# Reading a nanobody's interface with an acyl carrier protein

The target, an acyl carrier protein from unclassified Candidatus Omnitrophota: MAVEQKVKEVLKKVLDIKESEIVPGAKLDESLGIDSTEMVEISVAIKKELGIPLKDNELKKSHSFNEIVAIIASKKPTGSSSHGLGCGCGH

The starting nanobody: DVQLVESGGGVVQPGGSLRLSCVASGYPVSDLSNGWYRQAPGKEREKVAHIYIYGGTRYADSAKGRFTISRDESKNTVYLQMNSLRPEDTAAYYCRAFRNDRGAPYWGQGTLVTVSS

The two are predicted to dock like this:
Amino acid sequence: MAVEQKVKEVLKKVLDIKESEIVPGAKLDESLGIDSTEMVEISVAIKKELGIPLKDNELKKSHSFNEIVAIIASKKPTGSSSHGLGCGCGH
Amino acid sequence: DVQLVESGGGVVQPGGSLRLSCVASGYPVSDLSNGWYRQAPGKEREKVAHIYIYGGTRYADSAKGRFTISRDESKNTVYLQMNSLRPEDTAAYYCRAFRNDRGAPYWGQGTLVTVSS
């Protein structure tokens, strides 16, 4: 499942909104009317659902959906390459 | 373009009520994602309430149970009903509209609410 779709699902769940309300290039606070508390809730949910290293203030309500996806996509998943020395030689 | 004009601000005692109005022109309110924001002296502007195009609403924790956002499509107006007002609600209140099709916000001029005895 793509990062974009996972982030959409988190927003829909946390905010109880329809996908049509997500405007990809618009700031979340302007388009969705979220506040700092709600942005913290979203950040916690993203970290939990996606299993990524995310600092408390990395995602801001002034970010757009696209910017959030880009920030998340820049994160290395725990299982991508961090400990591949033991089994990367199998092919 | 969307133009927004707020009204209904004033001075009220604690425990009182006010209804703010935001008259939109140039675009139907039924197709806008609308919100009310406030800014107290020396503080950052903060969300109070939001109403989505589909009609769902969200509120800041400070407003829940006391404030109600609504719209009247026949008057092209968004309202904020403020009950059980407290001194910390004192602020300039701003109407904001957002056009999802343009990805653009529009702001009103603001209306002042003072809650004091």

The target's site combines helical residues, including Leu15, Glu21, Glu30 to Leu32 and Glu38, with loop residues such as Asp16 to Lys18 and Gly33 to Asp35. It is rich in acidic side chains. Both chains are numbered sequentially, with no antibody numbering scheme.

All structures and outcomes here are computed, not measured, so real binding may differ. Every substitution is in the nanobody, and each variant is compared with the working design, the best so far.

## Across the three CDRs

Ser33 in CDR1 hydrogen-bonds to the backbone of the target's Ser31. Should we expect S33I to leave binding intact, or change it?

Prediction: it changes it, much for the worse, and no reliable complex emerges. Isoleucine has no hydroxyl for that bond and is probably too bulky here.

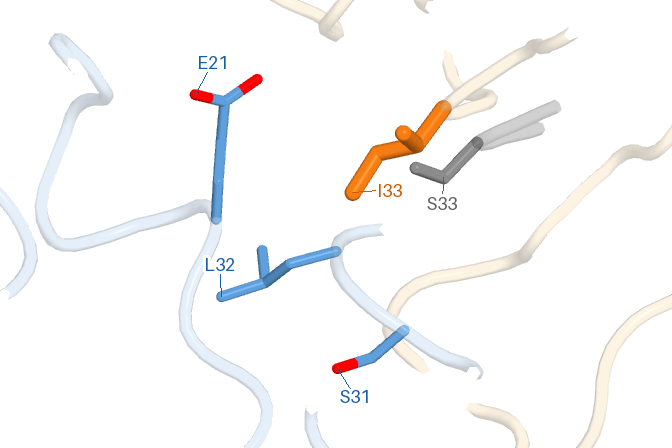
S33I beside the target's Glu21, Ser31 and Leu32, with the old side chain gray, the new one orange and target residues blue. Each close-up shows one of several predicted models, with close polar atoms joined by dashes; the text goes by what most predictions agree on, which may be fewer bonds.

Arg58 in CDR2 lies against the target's Leu15 and Glu38, hydrogen-bonding to the former's backbone and forming a salt bridge with the latter. Is R58S the better binder?

Prediction: no, it is worse. Serine hydrogen-bonds to Glu38 but loses Leu15, and the nanobody's framework Lys47 loses its salt bridge to the target's Asp35. Arginine's reach and charge both seem useful.

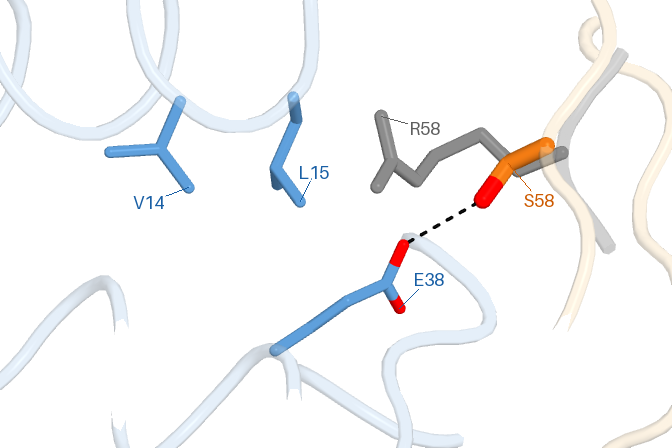
R58S with the target's Val14, Leu15 and Glu38.

Tyr52 in CDR2 rests on the target's Ile17, Glu21 and Leu32, and hydrogen-bonds to the Leu32 backbone. Phe98 in CDR3 covers the target's Val23, Ala26, Glu30 and Ser31. Would a variant with Y52H and F98W beat the working design?

Prediction: probably not; it falls far short, with no dependable placement. Histidine is shorter than tyrosine and tryptophan larger than phenylalanine, so either could spoil the fit.

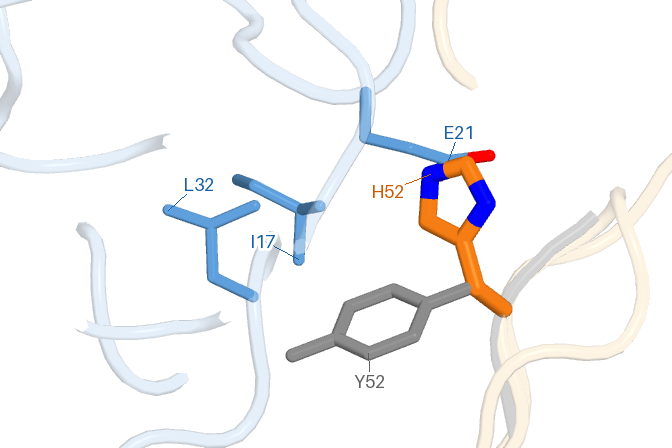
Y52H overlaid on the working design's pose, with the target's Ile17, Glu21 and Leu32.

## CDR3 and the Glu30 patch

Arg96 touches the target's Glu30 and hydrogen-bonds to its backbone, beside Phe98's patch. Do R96N and F98W together damage binding?

Prediction: they do, severely, and the binding mode is uncertain. F98W is a recurring suspect, but removing a positive charge beside glutamate could also be costly.

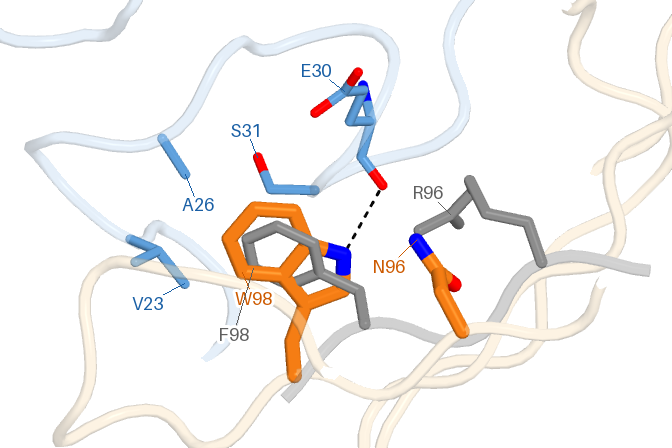
R96N and F98W with the target's Val23, Ala26, Glu30 and Ser31.

F98Y adds only a hydroxyl to the ring covering that patch. Does the nanobody attach better?

Prediction: no, less well. Tyrosine keeps the target's Ala26, Glu30 and Ser31 but loses Val23, while the nanobody's Arg58 loses its hydrogen bond to Leu15. Room for anything larger than phenylalanine may be scarce.

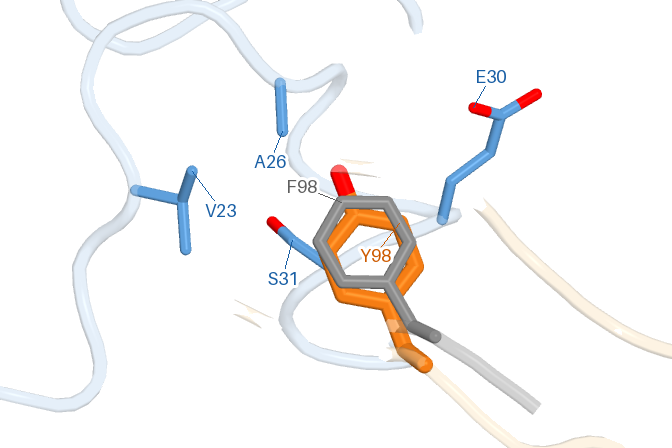
F98Y with the target's Val23, Ala26, Glu30 and Ser31.

F98N replaces the same ring with a small amide. Should we expect binding to hold, or change?

Prediction: it holds about level. Asparagine touches the target's Ser31 and hydrogen-bonds to the Glu30 backbone. The nanobody's Arg58 gains bonds to Val14 and Glu41, while its His50 and Lys47 lose contacts. Polar gains apparently offset the lost packing.

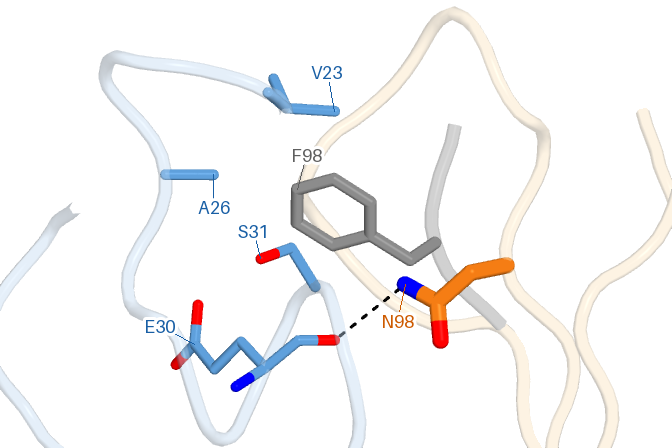
F98N with the target's Val23, Ala26, Glu30 and Ser31.

## CDR2 and its neighbours

Arg58 spans the target's Leu15 and Glu38, and Asn100 in CDR3 touches the target's Val23. Is the variant with R58K and N100P the better binder?

Prediction: no, it is far worse, with no convincing docked arrangement. Lysine keeps the charge but offers fewer hydrogen bonds, and proline constrains the loop. This pair cannot separate those effects.

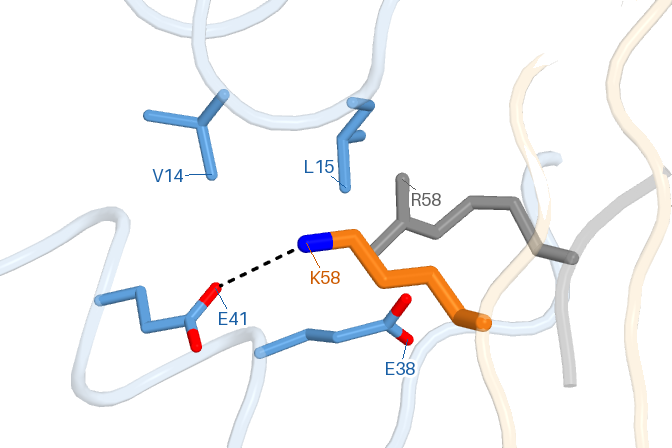
R58K with the target's Val14, Leu15, Glu38 and Glu41.

His50 in CDR2 sits against the target's Leu32 and Gly33. If H50I were built, would it beat the working design?

Prediction: probably not; they are about even. Isoleucine keeps only Gly33, and the nanobody's Arg96 stops pressing against Glu30. The histidine ring seems dispensable.

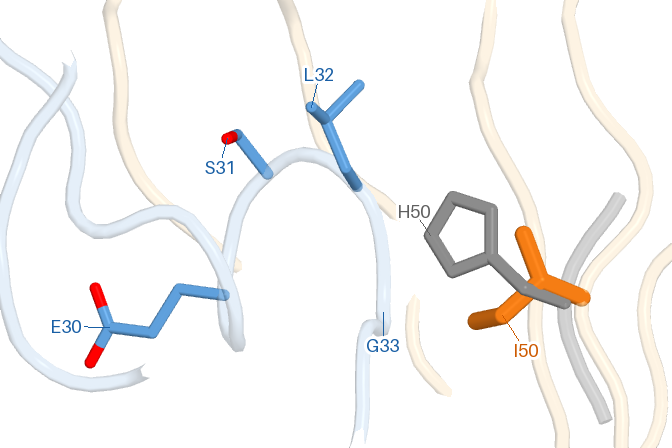
H50I with the target's Glu30, Ser31, Leu32 and Gly33.

Tyr52 supplies both packing and the hydrogen bond to the target's Leu32 backbone. Does Y52I damage binding?

Prediction: it does, badly, leaving no trustworthy pose. Hydrophobicity alone appears insufficient, as isoleucine lacks tyrosine's reach and hydroxyl.

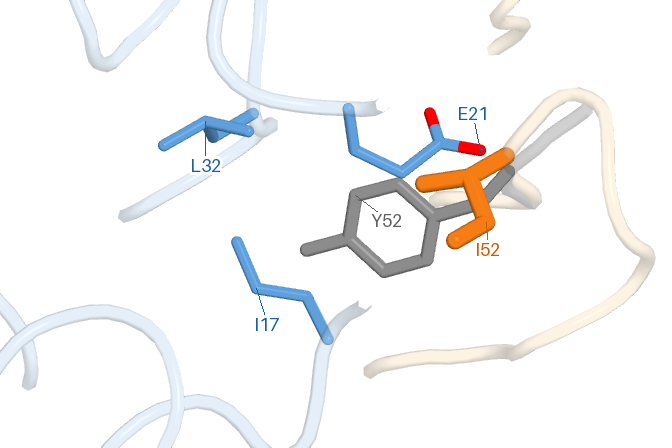
Y52I overlaid on the working design's pose, with the target's Ile17, Glu21 and Leu32.

R58W puts a large aromatic ring where arginine meets the target's Leu15 and Glu38. Does the nanobody attach better?

Prediction: no, far less well, and its placement is unresolved. Serine, lysine and tryptophan all lack the flexibly tethered guanidinium group that seems suited to this spot.

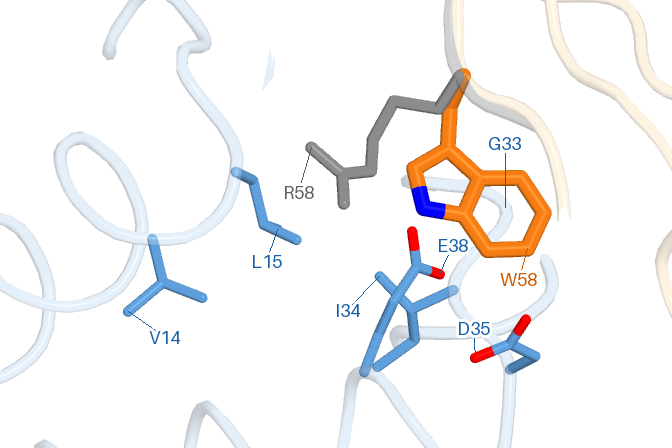
R58W overlaid on the working design's pose, with the target's Val14, Leu15, Gly33 to Asp35 and Glu38.

Tyr59 in CDR2 has no lasting contact with the target. Should we expect Y59K to change binding?

Prediction: it leaves binding intact. Lysine makes no lasting contact either, so its charge is probably too distant to help.

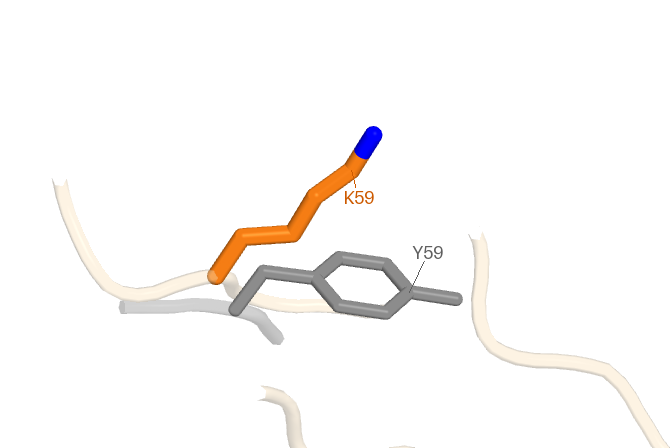
Y59K, with no target residue close enough to draw.

Ser33 and Tyr52 hydrogen-bond to the target's backbone at Ser31 and Leu32, respectively. Is the variant with S33L and Y52N the better binder?

Prediction: no, it is far worse, and no credible complex forms. Both hydroxyls are gone, and either loss could be responsible.

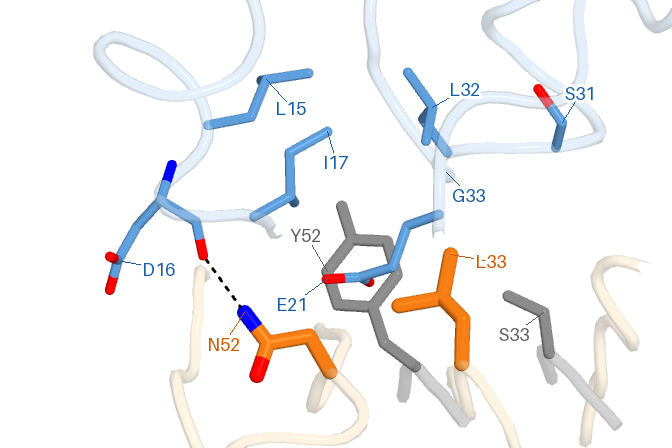
S33L and Y52N with the target's Leu15 to Ile17, Glu21 and Ser31 to Gly33.

Tyr54 in CDR2 leans on the target's Lys18 and Glu21 and hydrogen-bonds to the Asp16 backbone, while its own backbone bonds to Glu21. Would Y54H beat the working design?

Prediction: probably not; they come out even. Histidine loses the Asp16 bond but adds contact with Ile17 and a further hydrogen bond to Glu21, apparently a fair trade.

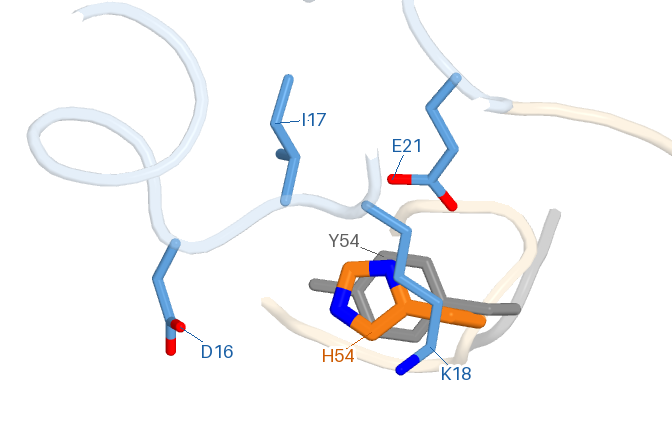
Y54H with the target's Asp16, Ile17, Lys18 and Glu21.

## Around the edges of the site

Gly56 in CDR2 has no steady contact with the target. Does G56A damage binding?

Prediction: it doesn't; binding improves, and this becomes the working design. Alanine meets the target's Asp16. The nanobody's Ile53 settles against Glu21, and its Arg58 gains the Val14 backbone and a salt bridge to Glu41. In exchange, the nanobody's Lys47, Tyr52 and Tyr54 lose links to Asp35, Glu21 and Asp16, respectively. The methyl group may fill a gap and steady the loop.

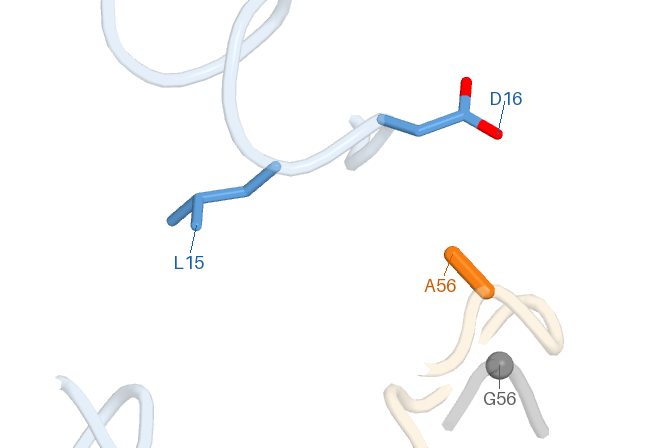
G56A with the target's Leu15 and Asp16.

Asn100 touches the target's Val23. With N100P added to the working design, does the nanobody attach better?

Prediction: no, about as before, although proline only grazes Val23. This points toward R58K as the liability in the earlier pair, though the background now includes Ala56.

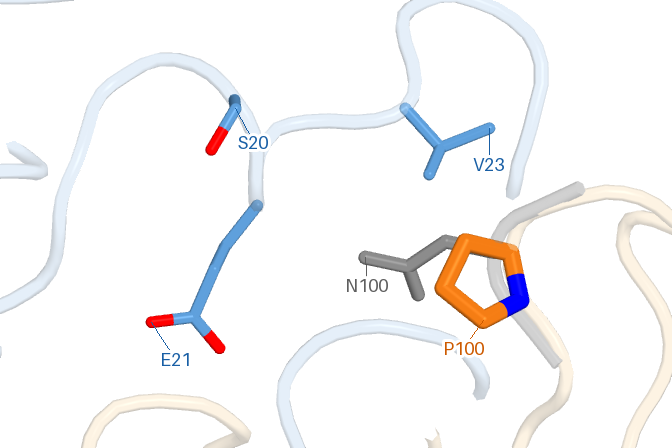
N100P with the target's Ser20, Glu21 and Val23.

Neither Asn34 in CDR1 nor Thr57 in CDR2 keeps contact with the target. Should we expect N34M and T57I together to change binding?

Prediction: yes, for the better, and both join the working design. Neither new residue holds a target contact, so contacts do not explain the gain. Better internal packing is possible, but neither substitution can be credited alone.

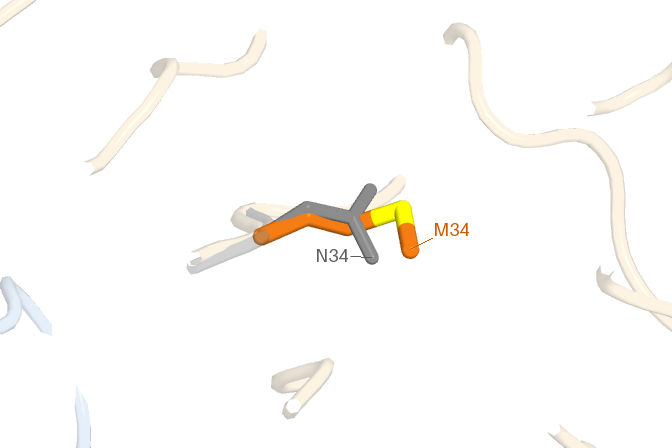
N34M, with no target residue close enough to draw.

Pro105 in CDR3 initially touched the target's Glu30 but has no steady contact in the working design. Is P105L the better binder?

Prediction: yes, and it is carried forward. Leucine reaches Glu30, plausibly resting on the nonpolar part of its side chain, although the nanobody's His50 loses touch with Gly33.

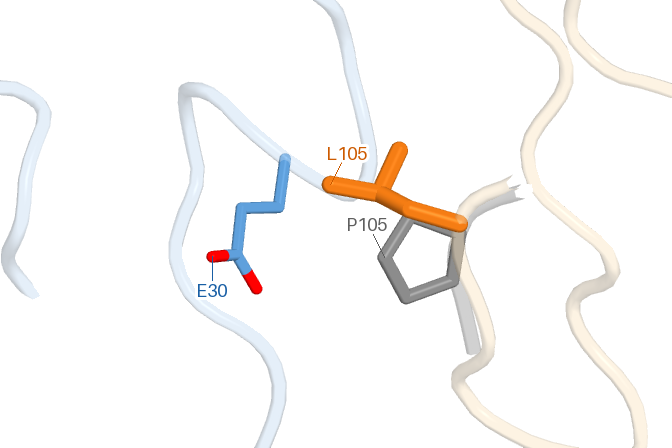
P105L with the target's Glu30.

## The CDR2 aromatics

Tyr52 now contacts the target's Ile17 and Leu32, retaining its hydrogen bond, and Tyr54 contacts Lys18 and Glu21. Would Y52I with Y54W beat the working design?

Prediction: probably not; it falls short. Ile52 touches the target's Ile17 and Glu21, and Trp54 spreads over Asp16 to Lys18 and Glu21. The nanobody's Lys47 and His50 regain contacts, but its Arg58 loses Glu41. Broader packing seemingly cannot replace Tyr52's hold on Leu32, though Y54W is not isolated.

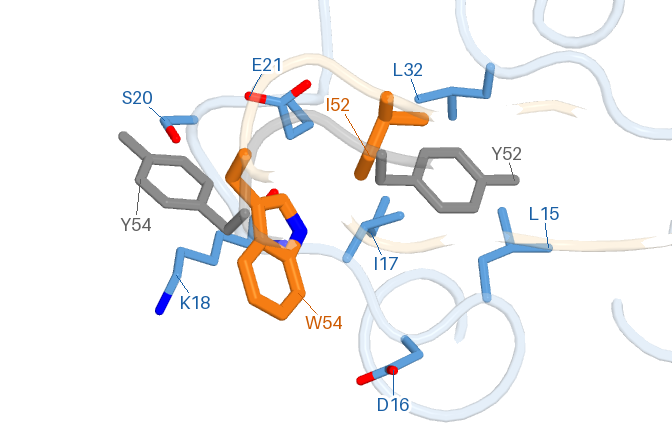
Y52I and Y54W with the target's Leu15 to Lys18, Ser20, Glu21 and Leu32.

## What this target wants

The best design carries N34M, G56A, T57I and P105L. It is predicted to bind far better than the start, with a confidently modelled interface.

Its sequence: DVQLVESGGGVVQPGGSLRLSCVASGYPVSDLSMGWYRQAPGKEREKVAHIYIYGAIRYADSAKGRFTISRDESKNTVYLQMNSLRPEDTAAYYCRAFRNDRGALYWGQGTLVTVSS

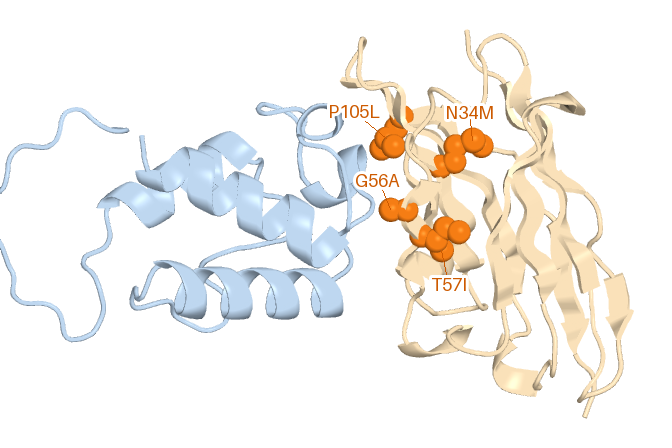
The final complex, with the target pale blue, the nanobody pale orange and side chains that differ from the start as orange spheres.

The predictions favor a nanobody with Tyr52 to cover the target's Ile17 and bond to its Leu32 backbone, and Arg58 to link the Val14 backbone with Glu38 and Glu41. Its Lys47 also pairs with Glu38 and its Arg96 bonds to the Asp29 and Glu30 backbone, though neither was tested alone. Position 33 appears to need a small polar residue such as serine.

At the edges, the predictions favor modest nonpolar additions: the nanobody's Ala56 against Asp16, its Leu105 against Glu30, and Met34 with Ile57 as a pair. Positions 50, 54, 59 and 100 tolerate some change, and position 98 accepts phenylalanine or asparagine. They argue against bulky hydrophobic residues at 33, larger rings at 98, and replacing Tyr52 or Arg58.